Designing a minibinder against a TlpA family protein disulfide reductase

A site made largely of loops poses a double chemical problem: exposed backbone groups need hydrogen-bond partners when water is displaced, while the nonpolar side chains among them need cover. The target here, a TlpA family protein disulfide reductase from Pseudomonadota, presents such a site.

Target sequence: MINKYLAVCFGILFLTSTQGFAKPAPNFSLVNAAGTQVSLNDYKGKVVLIDFWASWCIPCRLSFPWMNDMQQKYQRQGLEVVSINLDKEPAERQRFLKKYNAKFTVLIDAEGKTPEQYKVLGMPTSYLLNRSGEIVTKHIGFKQSKTTQYEAEILAELNK

Starting 91-residue minibinder: MKDIKELLKKDKVKEVKDKDGNTKYFVSYKMYIDKDKKDSVAFNFYIWDADKNLDEDDAEQVAFPFPDYKKKESDDKDFKAALKLYEKYVN

In silico complex, binder last:
Amino acid sequence: MINKYLAVCFGILFLTSTQGFAKPAPNFSLVNAAGTQVSLNDYKGKVVLIDFWASWCIPCRLSFPWMNDMQQKYQRQGLEVVSINLDKEPAERQRFLKKYNAKFTVLIDAEGKTPEQYKVLGMPTSYLLNRSGEIVTKHIGFKQSKTTQYEAEILAELNK
Amino acid sequence: MKDIKELLKKDKVKEVKDKDGNTKYFVSYKMYIDKDKKDSVAFNFYIWDADKNLDEDDAEQVAFPFPDYKKKESDDKDFKAALKLYEKYVN
């Protein structure tokens, strides 16, 4: 009796294998302060850390030094830190950046379309993308004592 | 760093419990107010796991915008609304 329990075990394994599926990040095309257009597609083949921030976001002051360190440390291994600023007034962004100097890309979305597409309500919020542009990690807020874990997640994607 | 039970007595930190009465986390917040506009523009949350010291390095920190908020200071209703938004966002 060659039989149904072999087929059932096989079918069950297929149903459980989908939990590791990463999703494509929503596209964007935004300008930097120099007026240069930058799109998500420009980063194909890179590991991308997308960070949403605004000048009123006090905890964003804590994440900026860490993101500067990540950009400088891993840029040659294929990391790109891409921040999306949500301030409506350029002077607010400029004041923040004078104090917390960004060594990474700063894109401008004063209209707030990109945070709507990414379903961002609080800040900082970040998304780690693999080299295929898929979201593999999302972090809401920033926890200073977990920066070693955040860095390990970046390294894991860089080494794939 | 202060004992979290002492800070709870001074109403500077709130305890959030699950439906079974177990502590989920402790929360503190600050409201960022734009004095020129006289509007609240953000709640800045500090979230600690249960039984943690209130060292800011041990807190998860997140800010939520409240652009049309007309008060100069928050009250318990504002805190509850902001906490509800936070819980919806993280879940």
């Amino acid at each position: 009796m060659i039989n149904k329990y072999l087929a059932v075990c096989f079918g069950i394994l297929f149903l459980t294998s989908t939990q590791g599926f990463a999703k494509p990040a929503p596209n964007f095309s935004l300008v930097n302060a120099a007026g240069t257009q930058v799109s998500l597609n420009d980063y194909k083949g890179k590991v991308v850390l997308i960070d949403f921030w605004a000048s009123w976001c006090i905890p964003c002051r804590l994440s900026f030094p860490w993101m500067n360190d990540m950009q400088q440390k891993y840029q040659r291994q294929g990391l790109e830190v891409v921040s999306i600023n949500l301030d409506k007034e350029p002077a607010e962004r400029q004041r923040f950046l004078k104090k917390y100097n960004a060594k990474f890309t700063v894109l401008i979305d004063a209209e707030g379309k990109t945070p709507e597409q990414y379903k961002v309500l609080g800040m900082p919020t970040s998304y780690l993308l693999n080299r295929s542009g898929e979201i593999v990690t999302k972090h809401i807020g920033f926890k200073q004592s977990k920066t070693t874990q955040y860095e390990a997640e970046i390294l894991a994607e860089l080494n794939k | 760093m202060k004992d979290i039970k002492e800070l709870l007595k001074k109403d500077k930190v709130k305890e959030v419990k699950d439906k079974d009465g177990n502590t989920k986390y402790f929360v503190s917040y600050k409201m960022y107010i734009d004095k020129d506009k006289k509007d609240s523009v953000a709640f800045n949350f500090y979230i600690w796991d249960a039984d943690k010291n209130l060292d800011e390095d041990d807190a998860e920190q997140v800010a939520f915008p409240f652009p049309d908020y007309k008060k100069k200071e928050s009250d318990d209703k504002d805190f509850k609304a902001a906490l509800k938004l936070y819980e919806k966002y993280v879940n």

All structures and binding outcomes below are computational estimates, and none has been measured.

Initially, the binder's fourth strand pairs with the backbone of target Met123 and Phe142, and its second helix rests against target Leu121 and Ile140. Each variant is made from, and compared with, the best design so far, called the parent sequence. Substitutions are always in the binder.

1. Ala63→Ser changes a fourth-strand residue that touches target Trp56, Cys57 and Pro59 and pairs with the Met123 backbone. Predicted binding is essentially unchanged, and the parent sequence stays. Serine keeps the pairing and bonds to the target Ile58 backbone, but small losses, including the Pro59 contact, may offset this.

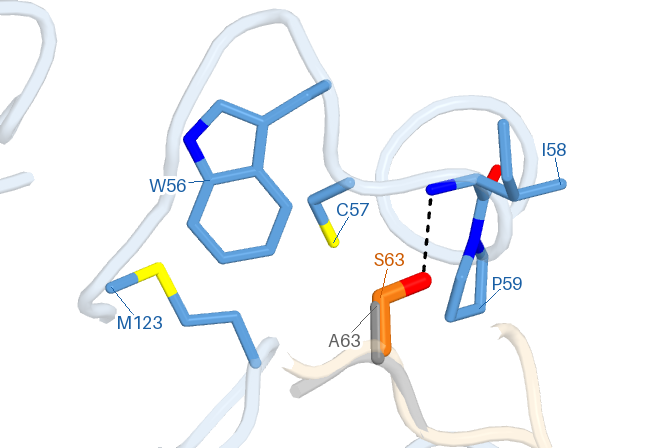
Ala63→Ser, with the old side chain gray, the new one orange, and target Trp56, Cys57, Ile58, Pro59 and Met123 blue. These views use one predicted model apiece and draw its polar contacts as dashes; the text goes by what most predictions agree on, which may be fewer bonds.

2. Lys37→Gln/Asn44→Gly/Phe64→Gly alters strand residues that respectively graze target Glu92, touch Pro59 and cover Leu121 and Gly122. The variant is predicted to weaken binding greatly and has no reliable bound model. The glycines probably remove packing and loosen the sheet, although no substitution is tested alone.

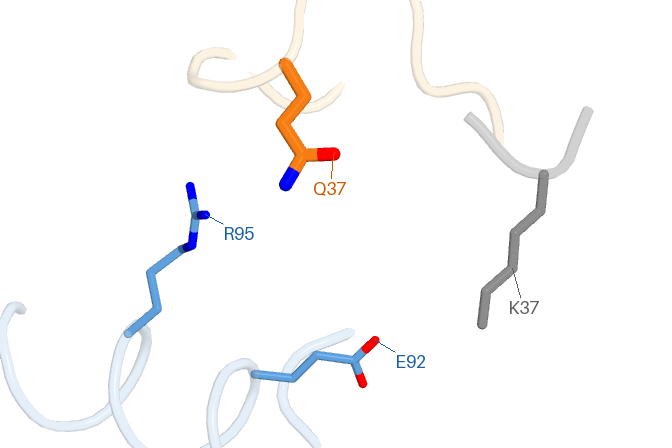
Lys37→Gln, overlaid on the parent's pose, near target Glu92 and Arg95.

3. Val62→Asn/Ala63→Val changes the valine against target Gly122, Met123 and Gly141, and the alanine beside Trp56. It underperforms severely in silico, and the binder cannot be placed with confidence. Burying a polar amide, crowding position 63 with a branched side chain, or both could be responsible.

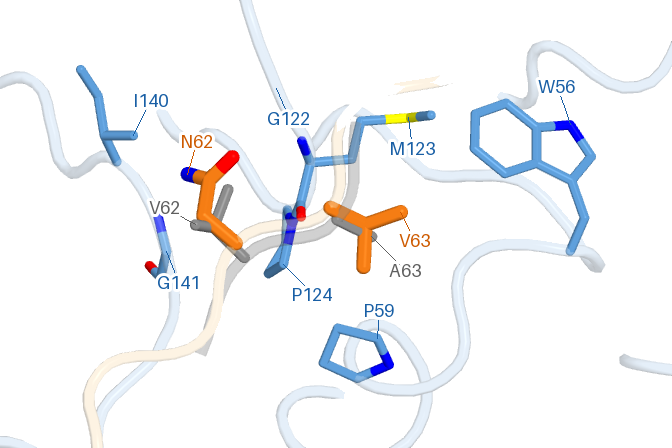
Val62→Asn/Ala63→Val beside target Trp56, Pro59, Gly122, Met123 and Gly141.

4. Asp58→Val/Glu60→Asn/Tyr89→Ser replaces two acids contacting target Lys143 and a helix tyrosine that covers Val120, Leu121, Gly122 and Ile140 and bonds to Thr125. Predicted binding holds level, and nothing is adopted. Val58 meets target Ser145, Asn60 bonds to the Ile140 and Phe142 backbone, and Ser89 still touches Leu121 and Ile140. Either the ring is dispensable or the new contacts compensate.

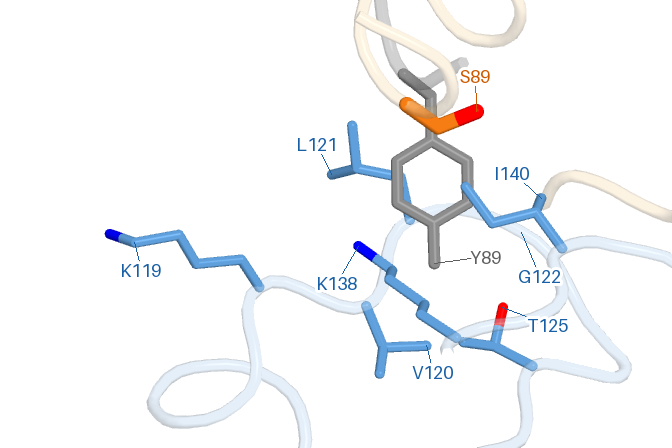
Tyr89→Ser near target Val120, Leu121, Thr125 and Ile140.

5. Asp57→Pro affects a loop residue that only brushes target Lys143, Gln144 and Ser145. This alone is predicted to impair binding severely, leaving no dependable model of the complex. With so little contact to lose, the likely cause is proline's restricted backbone or its missing amide hydrogen.

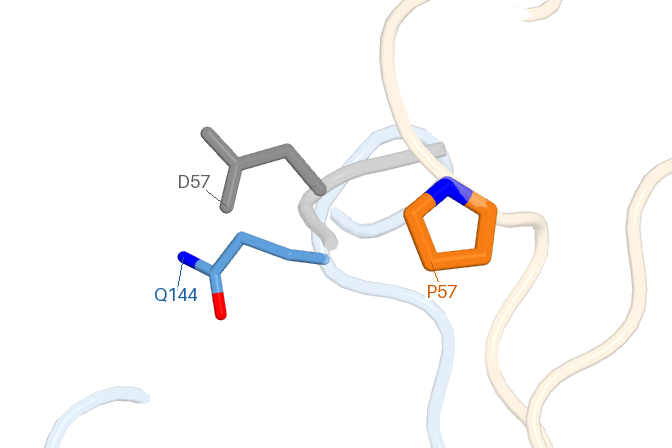
Asp57→Pro, overlaid on the parent's pose, near target Gln144.

6. Asn44→Leu/Ala63→Ser changes residues on neighbouring strands that both touch target Pro59. The variant performs about equally in silico and is not kept. Leu44 additionally reaches target Ile58, while Ser63 loses contact with Cys57 and Pro59, so gains and losses may cancel.

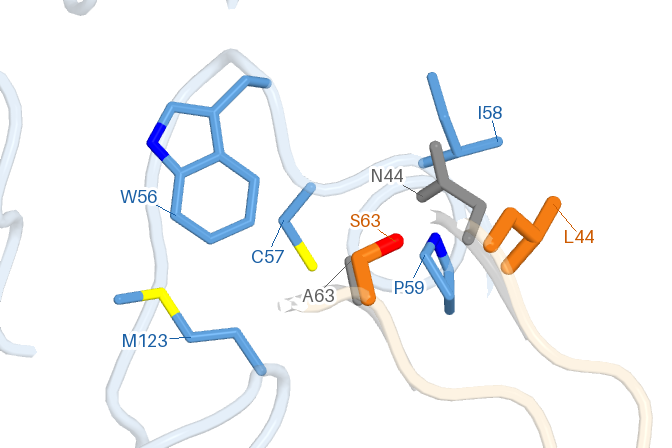
Asn44→Leu/Ala63→Ser beside target Trp56, Cys57, Ile58 and Pro59.

7. Ile33→Lys changes a second-strand residue with no persistent target contact. It is predicted to strengthen binding, and this variant becomes the parent sequence. Lysine makes no steady contact either, binder Asp36 approaches the like-charged target Glu92, and binder Tyr89 loses a hydrogen bond to target Leu121. These contacts do not explain the gain.

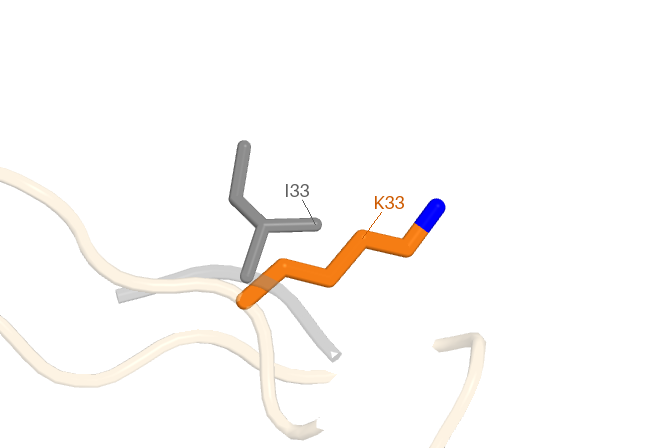
Ile33→Lys, with no target residue close enough to draw.

8. Met31→Tyr/Asn44→Leu/Val90→Leu alters one residue without steady contact, one against target Pro59 and one against Ile140. The variant underperforms in silico. Tyr31 remains unengaged and Leu44 again reaches target Ile58, but Leu90 only skims Ile140. Since Leu44 is tolerated in variant 6, the other substitutions are likelier causes.

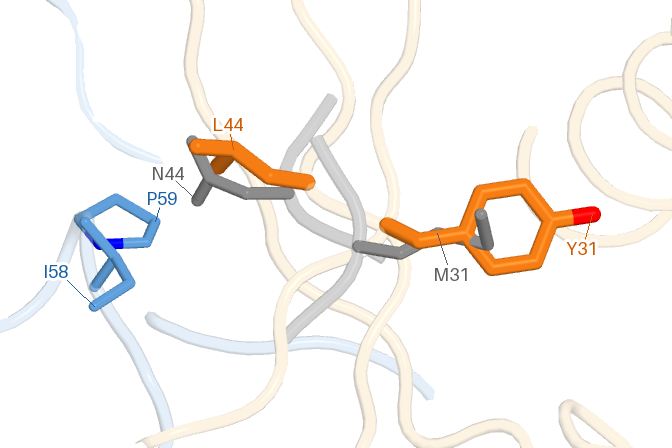
Met31→Tyr/Asn44→Leu with target Ile58 and Pro59.

9. Ala63→Ser returns, now alongside Lys33, replacing the alanine against target Trp56, Cys57 and Pro59. Again predicted binding scarcely moves, and the parent sequence stands. Serine trades the Pro59 contact for a hydrogen bond to the target Ile58 backbone, apparently an even exchange.

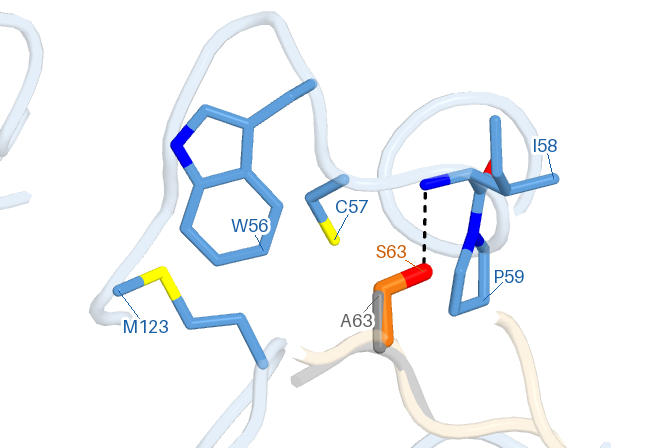
Ala63→Ser among target Trp56, Cys57, Ile58, Pro59 and Met123.

10. Asp58→Pro/Glu60→Met replaces a loop aspartate, now hydrogen-bonded to target Gln144 and Ser145, and the glutamate lying against Lys143. The pair is predicted to weaken binding sharply, and no trustworthy pose emerges. Both acids are replaceable in variant 4, so lost charge seems a poorer explanation than a proline-distorted loop, though methionine may contribute.

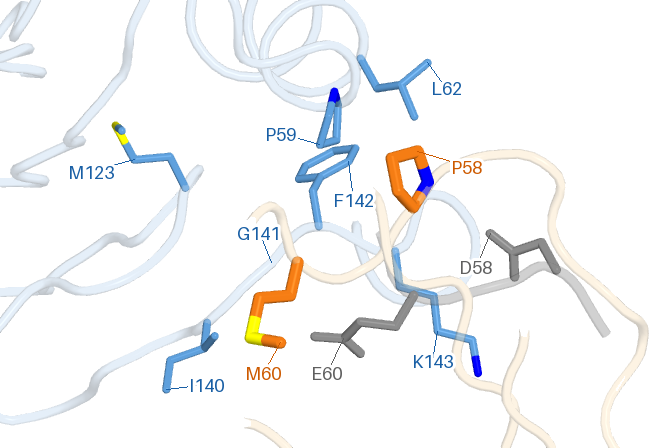
Asp58→Pro/Glu60→Met, overlaid on the parent's pose, near target Leu62, Phe142 and Lys143.

11. Asp57→Gln/Ala63→Ile/Val90→Asp changes an aspartate now salt-bridged to target Lys143, the alanine beside Cys57 and the valine on Ile140. In silico, this variant underperforms by a wide margin. The binder shifts, Gln57 and Asp90 make no lasting contact, and Ile63 merely grazes target Leu121 and Gly122, without the Met123 pairing. Crowding at position 63 would fit variant 3, but placing a charge beside nonpolar Ile140 may also cost.

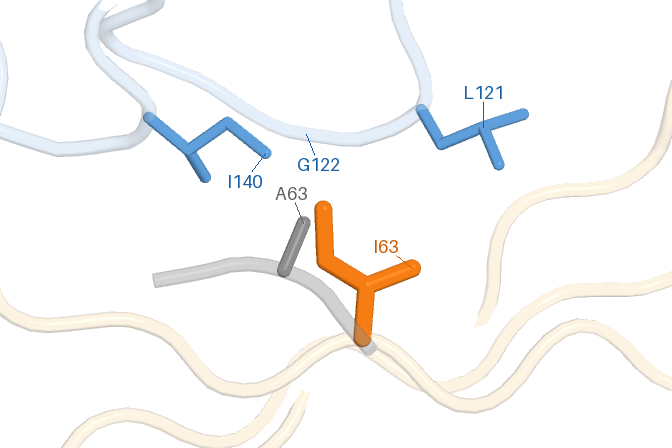
Ala63→Ile, with the parent overlaid on the new pose, near target Leu121, Gly122 and Ile140.

12. Asp57→Lys/Gln61→Gly/Ala63→Ser alters the same salt-bridging aspartate and two strand residues that touch target Pro59 and pair with Phe142 and Met123. The combination is predicted to improve binding, and all three substitutions enter the parent sequence. The binder shifts but keeps both pairings, while its Lys57 and Ala59 add backbone pairing with target Ser145 and Gln144. Binder Lys30 and Lys35 also reach target Trp56 and Glu111. The longer run of backbone bonds plausibly outweighs the lost salt bridge, but no single substitution can be credited.

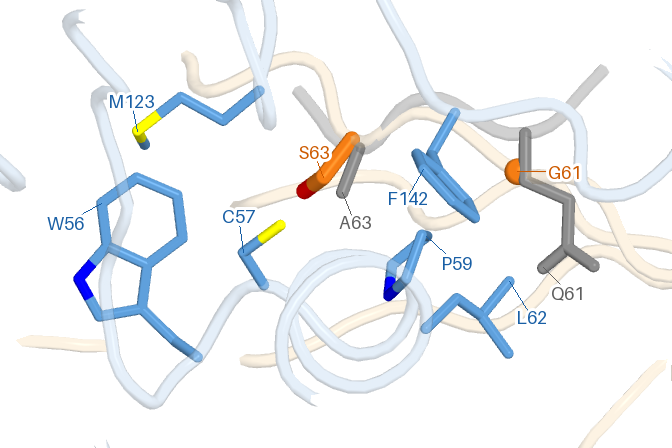
Gln61→Gly/Ala63→Ser beside target Cys57, Pro59, Met123 and Phe142.

13. Lys52→Glu reverses the charge of a loop residue that has no stable target contact. It is predicted to impair binding greatly. Glutamate makes no steady contact either, so the contacts offer no explanation; altered loop structure or longer-range electrostatics are possibilities.

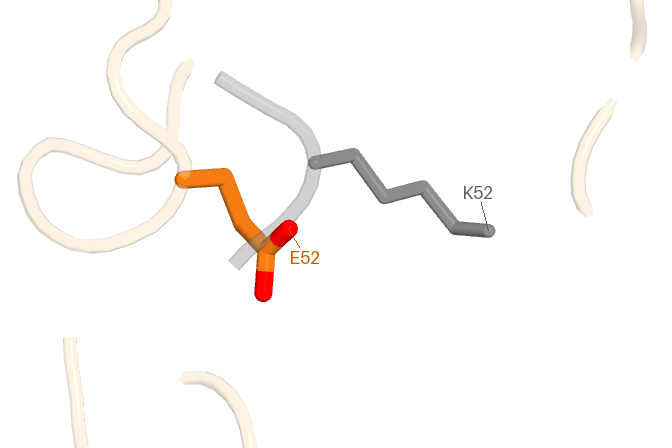
Lys52→Glu, with no target residue within drawing range.

14. Ala59→Val/Leu85→Phe enlarges the loop alanine paired with target Gln144 and a helix leucine lacking steady contact. The variant underperforms heavily in silico. Phe85 gains contact with target Leu121, but Val59 loses the backbone pairing. Branching at position 59 may disturb the loop more than the added packing can repay, though the effects are not separated.

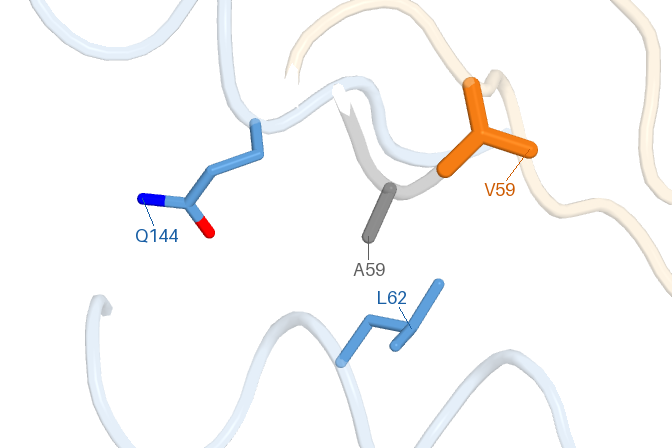
Ala59→Val near target Leu62 and Gln144.

15. Ala42→Glu changes a third-strand residue whose methyl group rests on target Trp56. The substitution is predicted to weaken binding drastically, with no credible bound arrangement. A larger, charged side chain probably cannot fit or stay hydrated against the indole ring.

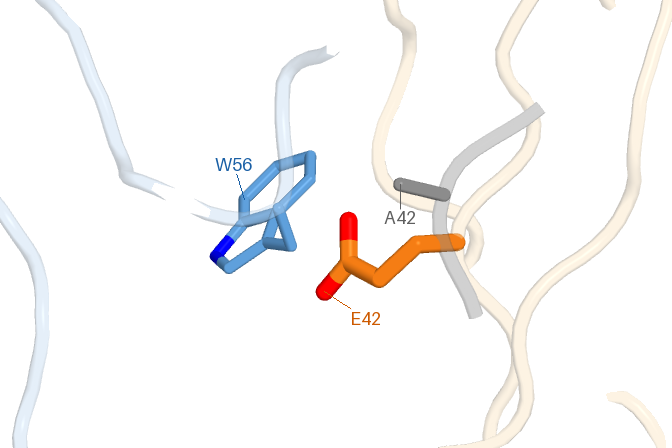
Ala42→Glu beside target Trp56.

16. Asp3→Ser/Val90→Met changes a loop residue without steady contact and the helix valine whose backbone now bonds to target Lys143. The pair outperforms the parent sequence in silico and is kept. Met90 retains that bond and lies against target Gly141 and Lys143, while binder Tyr89 regains target Leu121. Methionine's flexible reach is a plausible reason, although an indirect effect of Ser3 cannot be excluded.

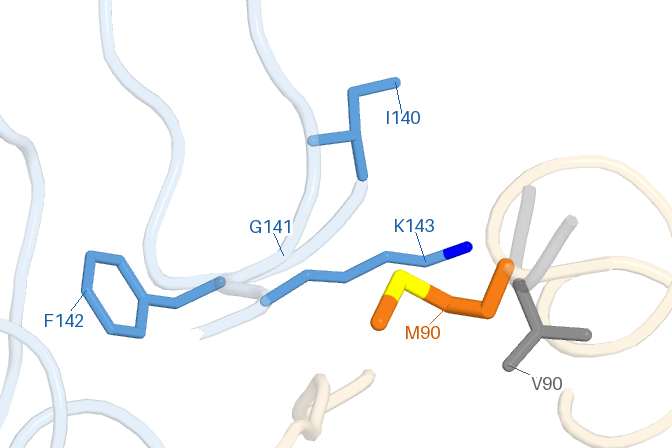
Val90→Met near target Ile140, Gly141, Phe142 and Lys143.

The best design overall is variant 16, carrying Asp3→Ser/Ile33→Lys/Asp57→Lys/Gln61→Gly/Ala63→Ser/Val90→Met. It far outperforms the starting design in silico, and its interface is modelled with confidence.

Final sequence: MKSIKELLKKDKVKEVKDKDGNTKYFVSYKMYKDKDKKDSVAFNFYIWDADKNLDEKDAEGVSFPFPDYKKKESDDKDFKAALKLYEKYMN

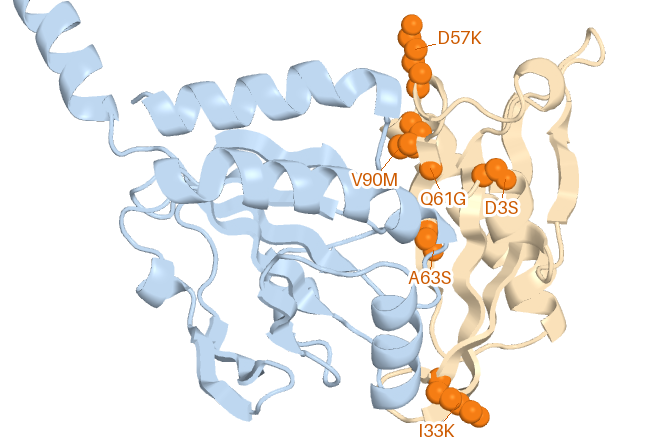
The final complex, with the target pale blue, the binder pale orange and side chains that differ from the start as orange spheres.

The predictions favor a binder that meets this target backbone to backbone, with binder positions 57, 59, 61 and 63 pairing with target Ser145, Gln144, Phe142 and Met123. Small residues suit most of this stretch: alanine at 59, glycine at 61, and alanine or serine at 63. Position 57 accepts lysine and need not form a salt bridge.

Around that strand, they favor largely nonpolar packing. Binder Ala42 and Pro65, with Lys30 and Tyr32, surround target Trp56, and binder Asn44 meets target Ile58 and Pro59. Binder Phe64 and Tyr89 cover target Leu121, although the tyrosine appears replaceable, while binder Val62 and the flexible Met90 lie against target Gly141.

The clearest things to avoid in the binder, each predicted to impair binding on its own, are proline at 57 and glutamate at 42 or 52. Combined substitutions also caution, less certainly, against proline at 58, branched side chains at 59 or 63, asparagine at 62, glycine at 44 or 64, and leucine or aspartate at 90. Finally, the predictions favor lysine at 33 and 52, even though neither steadily touches the target.